# Fitting a minibinder to a cyanobacterial calcium-binding protein

A phenylalanine flanked by a glutamate and an aspartate marks this site, offering a binder an oily ring and negative charge side by side. It belongs to a calcium-binding protein from Cyanophyceae, possibly represented here by a single domain.

Target sequence: MTSTLEAGSTVPLFISDFEGAMFFDEPQEGGGIFAVGQEDQTNILIFGDTNDVAAGGDEVDIIMAGAGNDNIMGAEGTDFMFGGFGDDVVRGGLGDDVVVGNQGSDLLIGGGGSDVFEFFADQFEAGDFDILLDFEKGEDSILIVGTNDAAYDVATGLLSVDGSEVAILAAGLDLNITPAASTVVLS

Starting 65-residue minibinder: ERIVPVYTEIPIVREGDELVITQTDGKHTLTLRLRIDEDGDALIIKIVNRFGDEVRIHEVVLPKR

Computed backbone of the complex, before any changes:
């Protein structure tokens, strides 16, 4: 059975019976949203088209920044962060995070812990270029979905997908490139 | 107990025992699917990140308070 809830609907109370909270926010007139998740719970933060600033708490957090040029941070815990459309800053923080810039030119920062930077091969528009600021060999990994053709230039730090340079990380890394049927992992 | 009023222009859709929240921008679709497990002891959140025909899925399990 499928039903659609109207804008302004209250999320069912059963979520409040668990170690989590869900936040949706309307764009502020003339500006973006600033939100900080609460400690000791999972925060689900979902934003629209404004340029937003968000931080999670010390547990698992899920942040979907939407469109706009957003700045999101998972803080502590295992966090799932999605920049969406636009030029975003996505920082994992401490813990094992999933860092996803999606479309646009993004600045991606794993932080401490074992982090995964996720990409779709076809997400990159002409001129889009990401920066993976603190990639750590042996702790972090890059997952590219939709191709088995990726390359890392050890001299420059440039990451190429399907023959196009799409991102840069630290030069000089001894990365393992593990292709599968329709994915590539660099670690 | 915390109850958080939620106001959004993003549609929330009920599909069987799941609540489904989707953001779409062009070929990119990001979906959350929320359900209570069979025993009522956990909230299960599935994160579905899709671009065209390609998909990545993550799952988060929240225990009951």
């Amino acid at each position: 059975m499928t039903s659609t809830l109207e804008a302004g609907s209250t999320v069912p109370l059963f979520i409040s019976d668990f170690e989590g909270a869900m936040f949706f926010d309307e764009p502020q007139e003339g500006g973006g949203i600033f939100a900080v998740g609460q400690e000791d719970q999972t925060n689900i933060l979902i934003f629209g088209d404004t340029n937003d600033v968000a931080a999670g708490g010390d547990e698992v957090d899920i942040i979907m920044a939407g469109a706009g040029n957003d700045n999101i941070m998972g803080a502590e815990g295992t966090d799932f962060m999605f920049g969406g459309f636009g030029d975003d800053v996505v920082r994992g923080g401490l813990g094992d995070d999933v860092v996803v810039g999606n479309q646009g030119s993004d600045l991606l920062i794993g932080g401490g812990g074992s982090d995964v930077f996720e990409f779709f091969a076809d997400q990159f528009e002409a001129g889009d270029f990401d920066i993976l600021l603190d990639f750590e060999k042996g702790e972090d990994s890059i997952l590219i979905v939709g191709t088995n053709d990726a390359a890392y230039d050890v001299a420059t730090g440039l990451l190429s997908v399907d023959g196009s340079e799409v991102a840069i990380l630290a030069a000089g890394l001894d990365l393992n490139i593990t292709p599968a049927a329709s994915t590539v992992v660099l670690s | 107990e915390r109850i958080v009023p939620v106001y959004t222009e993003i549609p929330i859709v009920r599909e069987g025992d799941e609540l489904v929240i989707t953001q779409t921008d062009g070929k990119h679709t990001l979906t959350l699917r929320l359900r209570i497990d069979e025993d009522g002891d956990a909230l299960i959140i599935k994160i579905v990140n899709r671009f065209g025909d390609e998909v990545r899925i993550h799952e988060v399990v929240l225990p009951k308070r």

That ring is the target's Phe120, and nearby Ile62, Met64, Phe80 and Phe82 form a hydrophobic face, which the binder covers with side chains from its strands. Each step mutates the running best, and only mutations that improve on it carry forward. Nothing here is measured in a lab: all structures and effects on binding are computed predictions.

## The aromatic face and its borders

Step 1. What do L43I and I47W, both in binder strand 5, do?

Result: The variant is far inferior by the score, and it cannot be placed reliably on the target. Binder Leu43 starts against target Phe14, Ile15 and Phe18, and binder Ile47 against target Ile62, Phe80 and Phe82. Tryptophan may be too bulky here, but either mutation could be responsible.

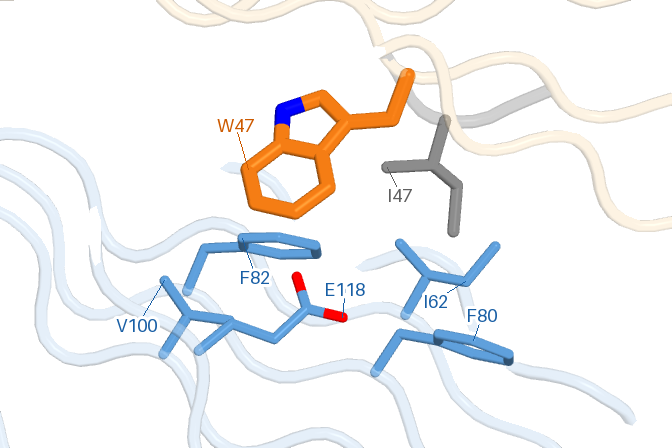
I47W is overlaid on the earlier pose near target Ile62, Phe80 and Phe82, with the old side chain gray, the new one orange and target residues blue. The close-ups each come from a single predicted structure, whose polar contacts are dashed; the text goes by what most predictions agree on, which may be fewer bonds.

Step 2. How do N49Q in strand 5 and E54N in strand 6 fare?

Result: The score is essentially unchanged. Both positions stay against target Phe120. The longer glutamine adds hydrogen bonds to target Asn102 and Glu118, which may merely replace bonds to water.

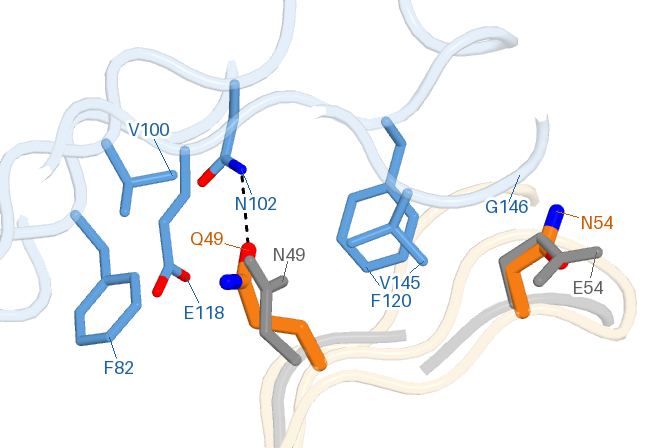
N49Q and E54N appear with target Phe82, Asn102, Glu118 and Phe120.

Step 3. What if V4Y in strand 1 accompanies the charge reversal E54K?

Result: The pair is expected to make little difference. Binder Lys54 forms a salt bridge with target Asp122, while binder Tyr4 loses valine's faint contacts. Either the bridge is worth little or the two mutations offset each other.

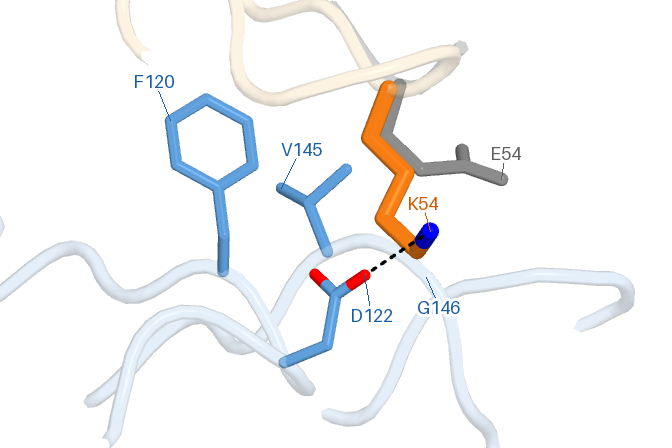
E54K is shown with target Phe120, Asp122 and Val145.

Step 4. Do the conservative swaps I3V, near the N-terminus, and L34I, in strand 4, matter?

Result: Hardly, by the score. Binder position 3 lets go of target Leu13, and position 34 now only grazes target Met22, suggesting that neither contact bears much load.

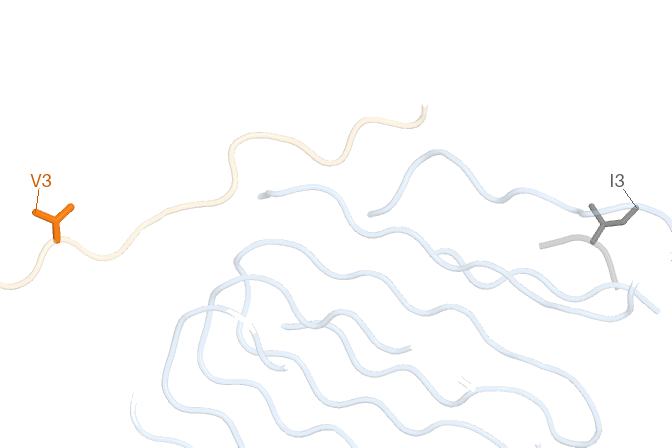
I3V is shown with the old binder overlaid on the new pose.

Step 5. What follows from V13I in strand 2 and R56G in strand 6?

Result: Together they are expected to hurt. Binder Val13 has little contact to lose, but Arg56 lies against target Leu143 and forms a salt bridge with target Glu118. Glycine removes both interactions and generally destabilizes strands, making it the likelier cause.

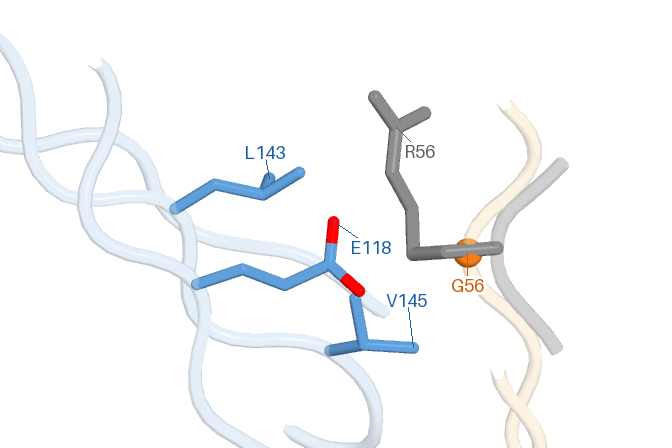
R56G appears with target Glu118, Leu143 and Val145.

## The binder's ends and middle strands

Step 6. How about I3M with L62Q, in strand 6?

Result: The variant ties with the running best. Binder Gln62 keeps leucine's contact with target Thr42 and adds a hydrogen bond, so a polar group seems acceptable there. Binder Met3 finds no lasting partner.

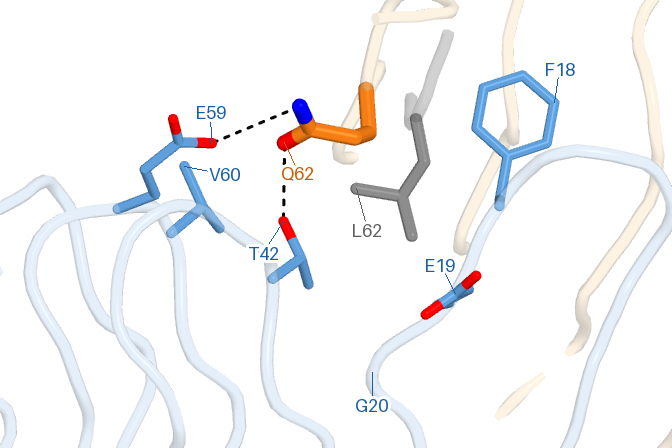
L62Q is drawn with target Phe18, Thr42 and Glu59.

Step 7. What happens with L32Y in strand 4 and R65E at the C-terminus?

Result: This pair is expected to hurt badly, and no dependable pose emerges. Beforehand, binder Leu32 rests on target Met64, and binder Arg65 hydrogen-bonds to the backbone of target Asp17 and Phe18. Tyrosine might crowd the interface, or glutamate might be repelled by target Asp17 and Glu19.

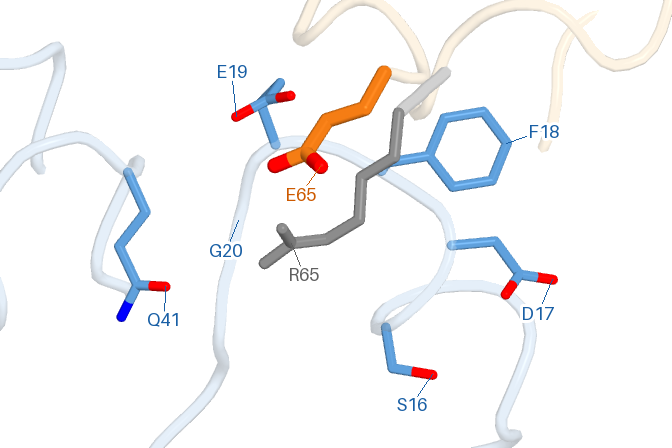
R65E is overlaid on the earlier pose beside target Asp17, Phe18 and Glu19.

Step 8. What do H28R and L34E, two new charges in strand 4, bring?

Result: No real change is expected. Binder Arg28 loses histidine's hydrogen bond to target Asn102 but still touches it and reaches target Gly84. Binder Glu34 gives up target Met22 and only skims the surface, perhaps avoiding the cost of burying a charge.

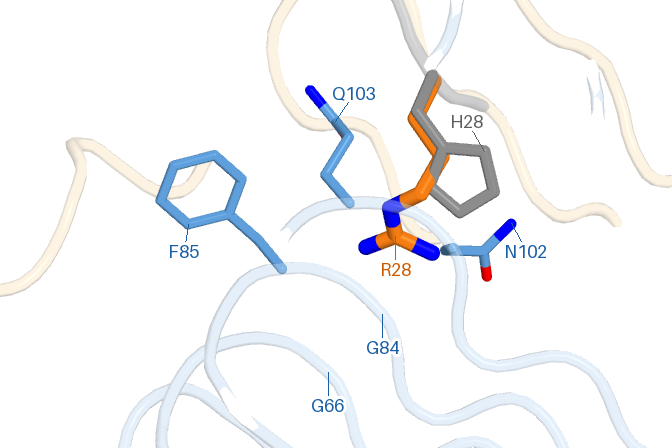
H28R is shown with target Gly84, Phe85 and Asn102.

Step 9. How do N49V and, in strand 6, V60I compare with the running best?

Result: They are inferior by the score. Binder Val49 still meets target Phe82 and Phe120, and binder Ile60 adds target Ile62 to its neighbors. The contacts do not explain the decline.

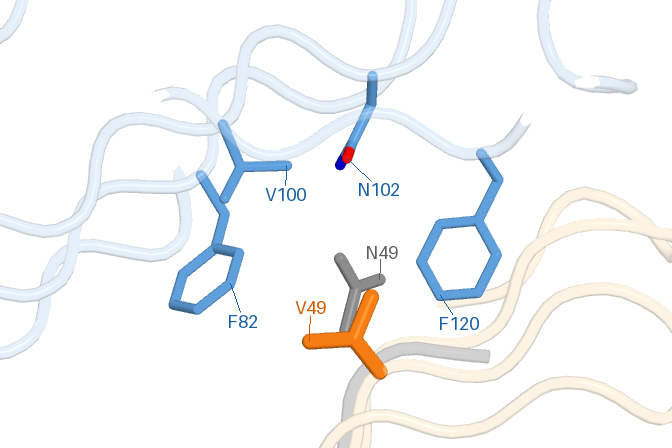
N49V appears with target Phe82, Asn102 and Phe120.

Step 10. What comes of R14D in strand 2 and Q23R in strand 3?

Result: The score holds about level. Binder position 14 loses its backbone hydrogen bonds to target Thr2 and Ser3. Binder Arg23 keeps a hydrogen bond to the backbone of target Phe47 and trades contact with target Ile46 and Met64 for a salt bridge to Asp49, which may compensate.

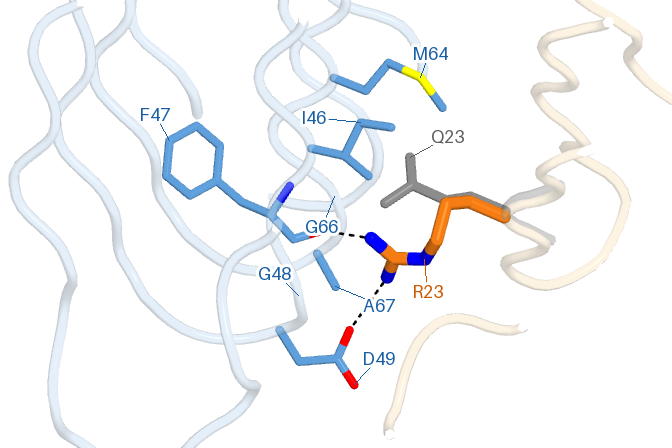
Q23R is drawn with target Ile46, Phe47, Asp49 and Met64.

## Around the target strand from Thr42 to Ile46

Step 11. What do P5R in strand 1 and I12V in the following loop do?

Result: The variant is superior by the score and becomes the running best. The pose shifts, and where proline had no stable contact, binder Arg5 lies against target Met22, Gln38 and Gln41 and makes backbone hydrogen bonds with target Thr42 and Ile44. Binder Tyr7 also pairs with target Ile44. Binder Val12 keeps target Leu5 but loses Phe24.

Proline lacks a backbone NH, so replacing it plausibly lets the two strands pair, although neither mutation is tested alone.

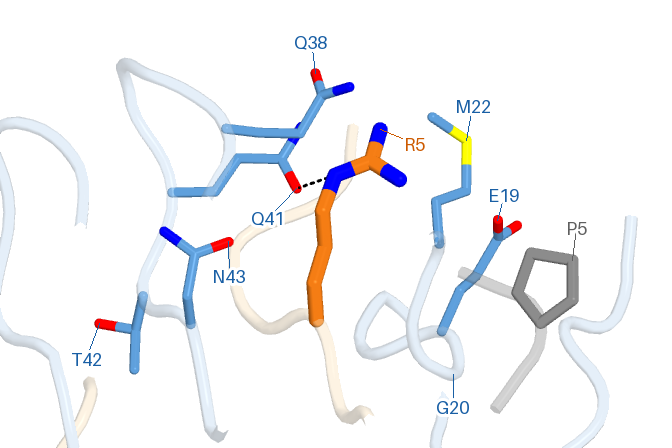
P5R is shown near target Gln38, Gln41 and Thr42, with the old binder overlaid on the new pose.

Step 12. On this background, how do V6T in strand 1 and E9F in the next loop fare?

Result: They are expected to hurt. Binder Thr6 loses valine's contact with target Ile44. Binder Glu9 had hydrogen bonds to the backbone of target Ile46 and Gly48, whereas phenylalanine touches only target Ala7 in a shifted pose. Either mutation could loosen the strand pairing.

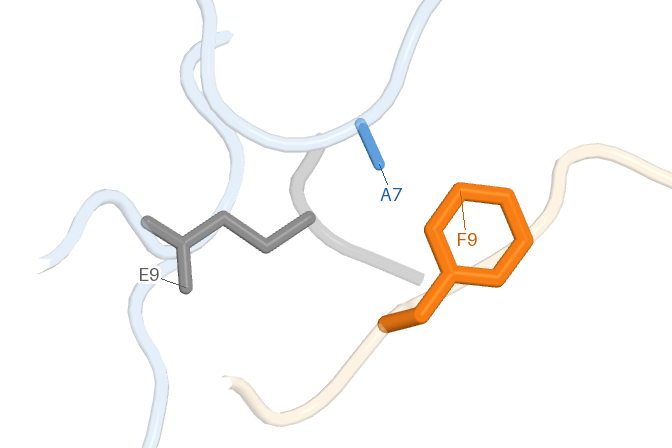
E9F appears beside target Ala7, with the old binder overlaid on the new pose.

Step 13. What about T8V in strand 1 with Q23K?

Result: By the score, the variant is inferior. Binder position 8 stays on target Ile46. Binder Lys23 gains a salt bridge to target Asp49 but loses glutamine's hydrogen bonds to the backbone of target Phe47 and Met64, and binder Asp25 now sits near that same Asp49. Arginine kept the Phe47 bond in step 10, which may be why it was tolerated.

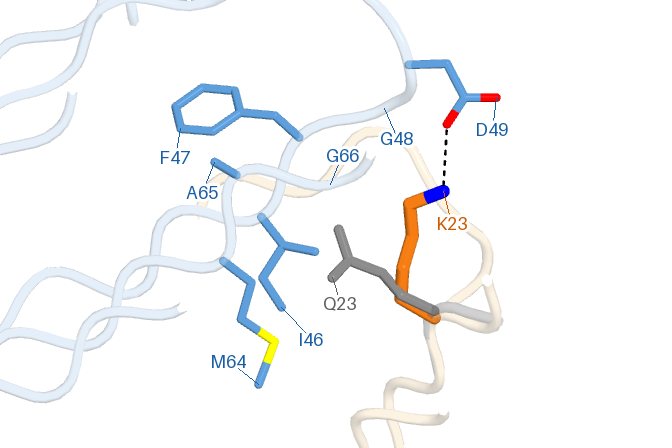
Q23K is drawn with target Phe47, Gly48, Asp49 and Met64.

Step 14. Do I36Q in strand 4 and R50M in strand 5 alter the picture?

Result: Their expected effect is neutral. Binder Gln36 rests on target Phe18 as isoleucine did, and binder position 50 only brushes target Phe120 with either side chain.

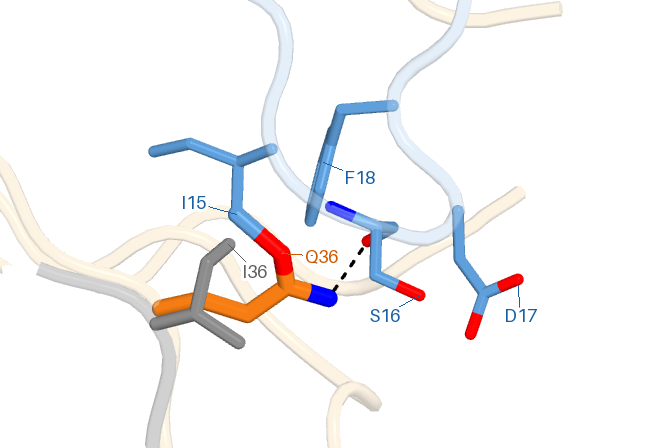
I36Q is shown with target Ile15, Asp17 and Phe18.

Step 15. What happens when R5K is combined with N49S?

Result: The combination is inferior by the score. The pose shifts, though binder Lys5 retains the backbone bonds to target Thr42 and Ile44. Binder Ser49 loses asparagine's contact with target Phe82 and its hydrogen bond to target Asn102. Serine may be too short, but lysine could contribute too.

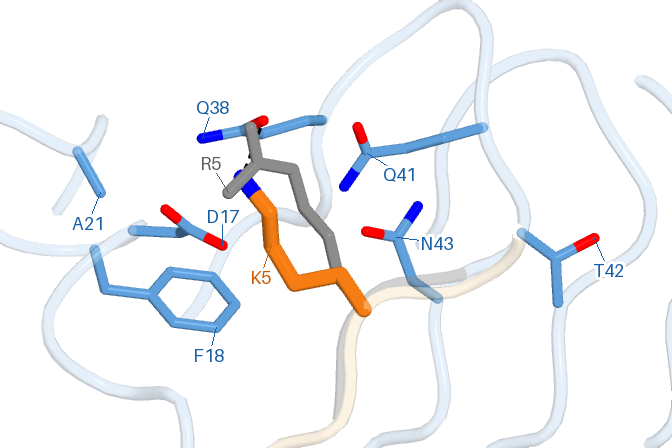
R5K appears with target Phe18, Gln38, Gln41 and Thr42.

Step 16. How does the interface take two rings, Q23H and L34F?

Result: They are expected to hurt. Binder His23 loses glutamine's hydrogen bonds to the target backbone, while binder Phe34 settles against target Ile15 and Ile44. The pose moves and binder Arg5 loses its bond to target Thr42, so the added packing may come at the expense of strand alignment.

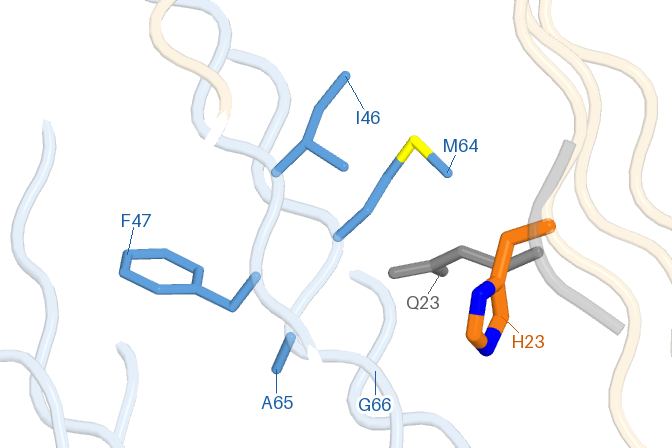
Q23H is drawn with target Phe47, Met64 and Gly66.

## The polar rim at Asp122 and Asn102

Step 17. What do I10E, in the loop after strand 1, and E54R do?

Result: They are expected to help, and both enter the running best. Binder Glu10 touches target Ile46 as isoleucine did. Binder Arg54 keeps target Phe120 and Gly146, adds Val145 and forms a salt bridge with Asp122. Elsewhere, binder Val4 and Tyr7 gain hydrogen bonds to the target backbone.

Arginine suits an aromatic ring beside an acid. Still, lysine made the same bridge in step 3 without a net gain, so charge alone may not explain this.

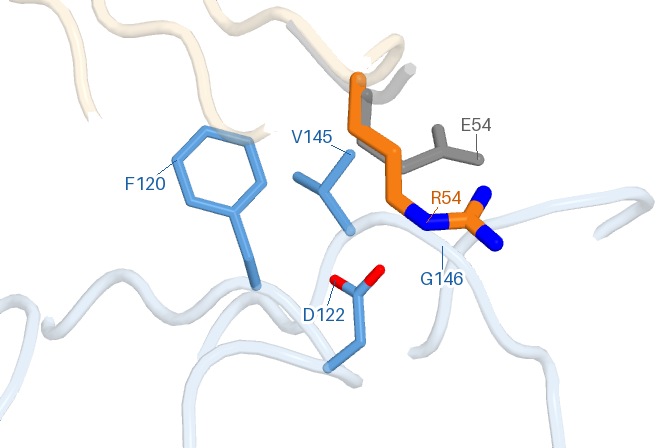
E54R is shown with target Phe120, Asp122, Val145 and Gly146.

Step 18. What is the effect of I21V in strand 3 with H28E?

Result: The score is about the same, and the running best stands. The smaller binder Val21 still reaches target Ile46. Binder Glu28 preserves the hydrogen bond to target Asn102 and adds one to Gln103, with no evident benefit.

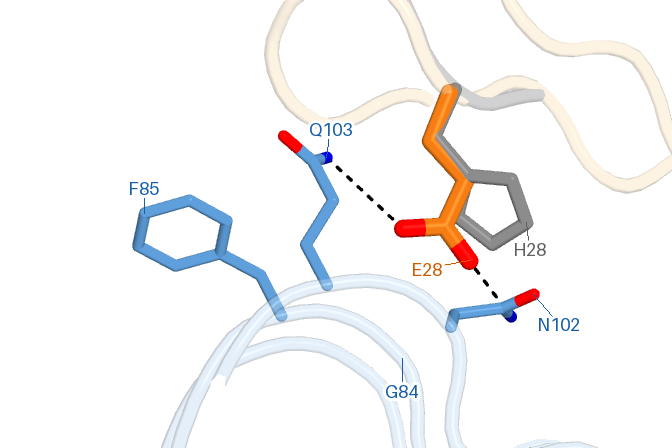
H28E appears with target Gly84, Asn102 and Gln103.

## The whole interface

The overall best design carries P5R, I10E, I12V and E54R. It is far superior to the start by the score, and its interface is predicted with confidence.

Final sequence: ERIVRVYTEEPVVREGDELVITQTDGKHTLTLRLRIDEDGDALIIKIVNRFGDRVRIHEVVLPKR

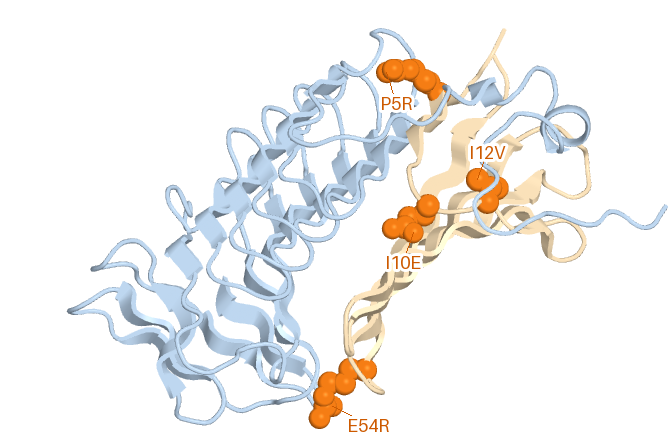
The final complex shows the target in pale blue and the binder in pale orange, with side chains that differ from the start as orange spheres.

The predictions favor a binder whose positions 3 to 9 pair backbone to backbone with the target, along Thr42 to Ile46 and Ala21 to Asp25. Arginine at binder position 5, valine at 6 and glutamate at 9 fit that arrangement. Hydrophobic binder residues Leu30, Leu32, Ile45 and Ile47 cover the target's central face, and binder Phe51 meets target Phe120.

Around this core, the favored design places arginines at binder positions 54 and 56, opposite target Asp122 and Glu118. It keeps glutamine at 23 to hydrogen-bond with the target backbone, and an amide side chain at 49. Binder positions 28, 36 and 50 look more forgiving.

Because the mutations come in pairs, the cautions are inferences. The predictions argue against proline at binder position 5, glycine at 56, lysine or histidine at 23, valine or serine at 49, an acid at 65, and large aromatic rings at 9, 32, 34 or 47.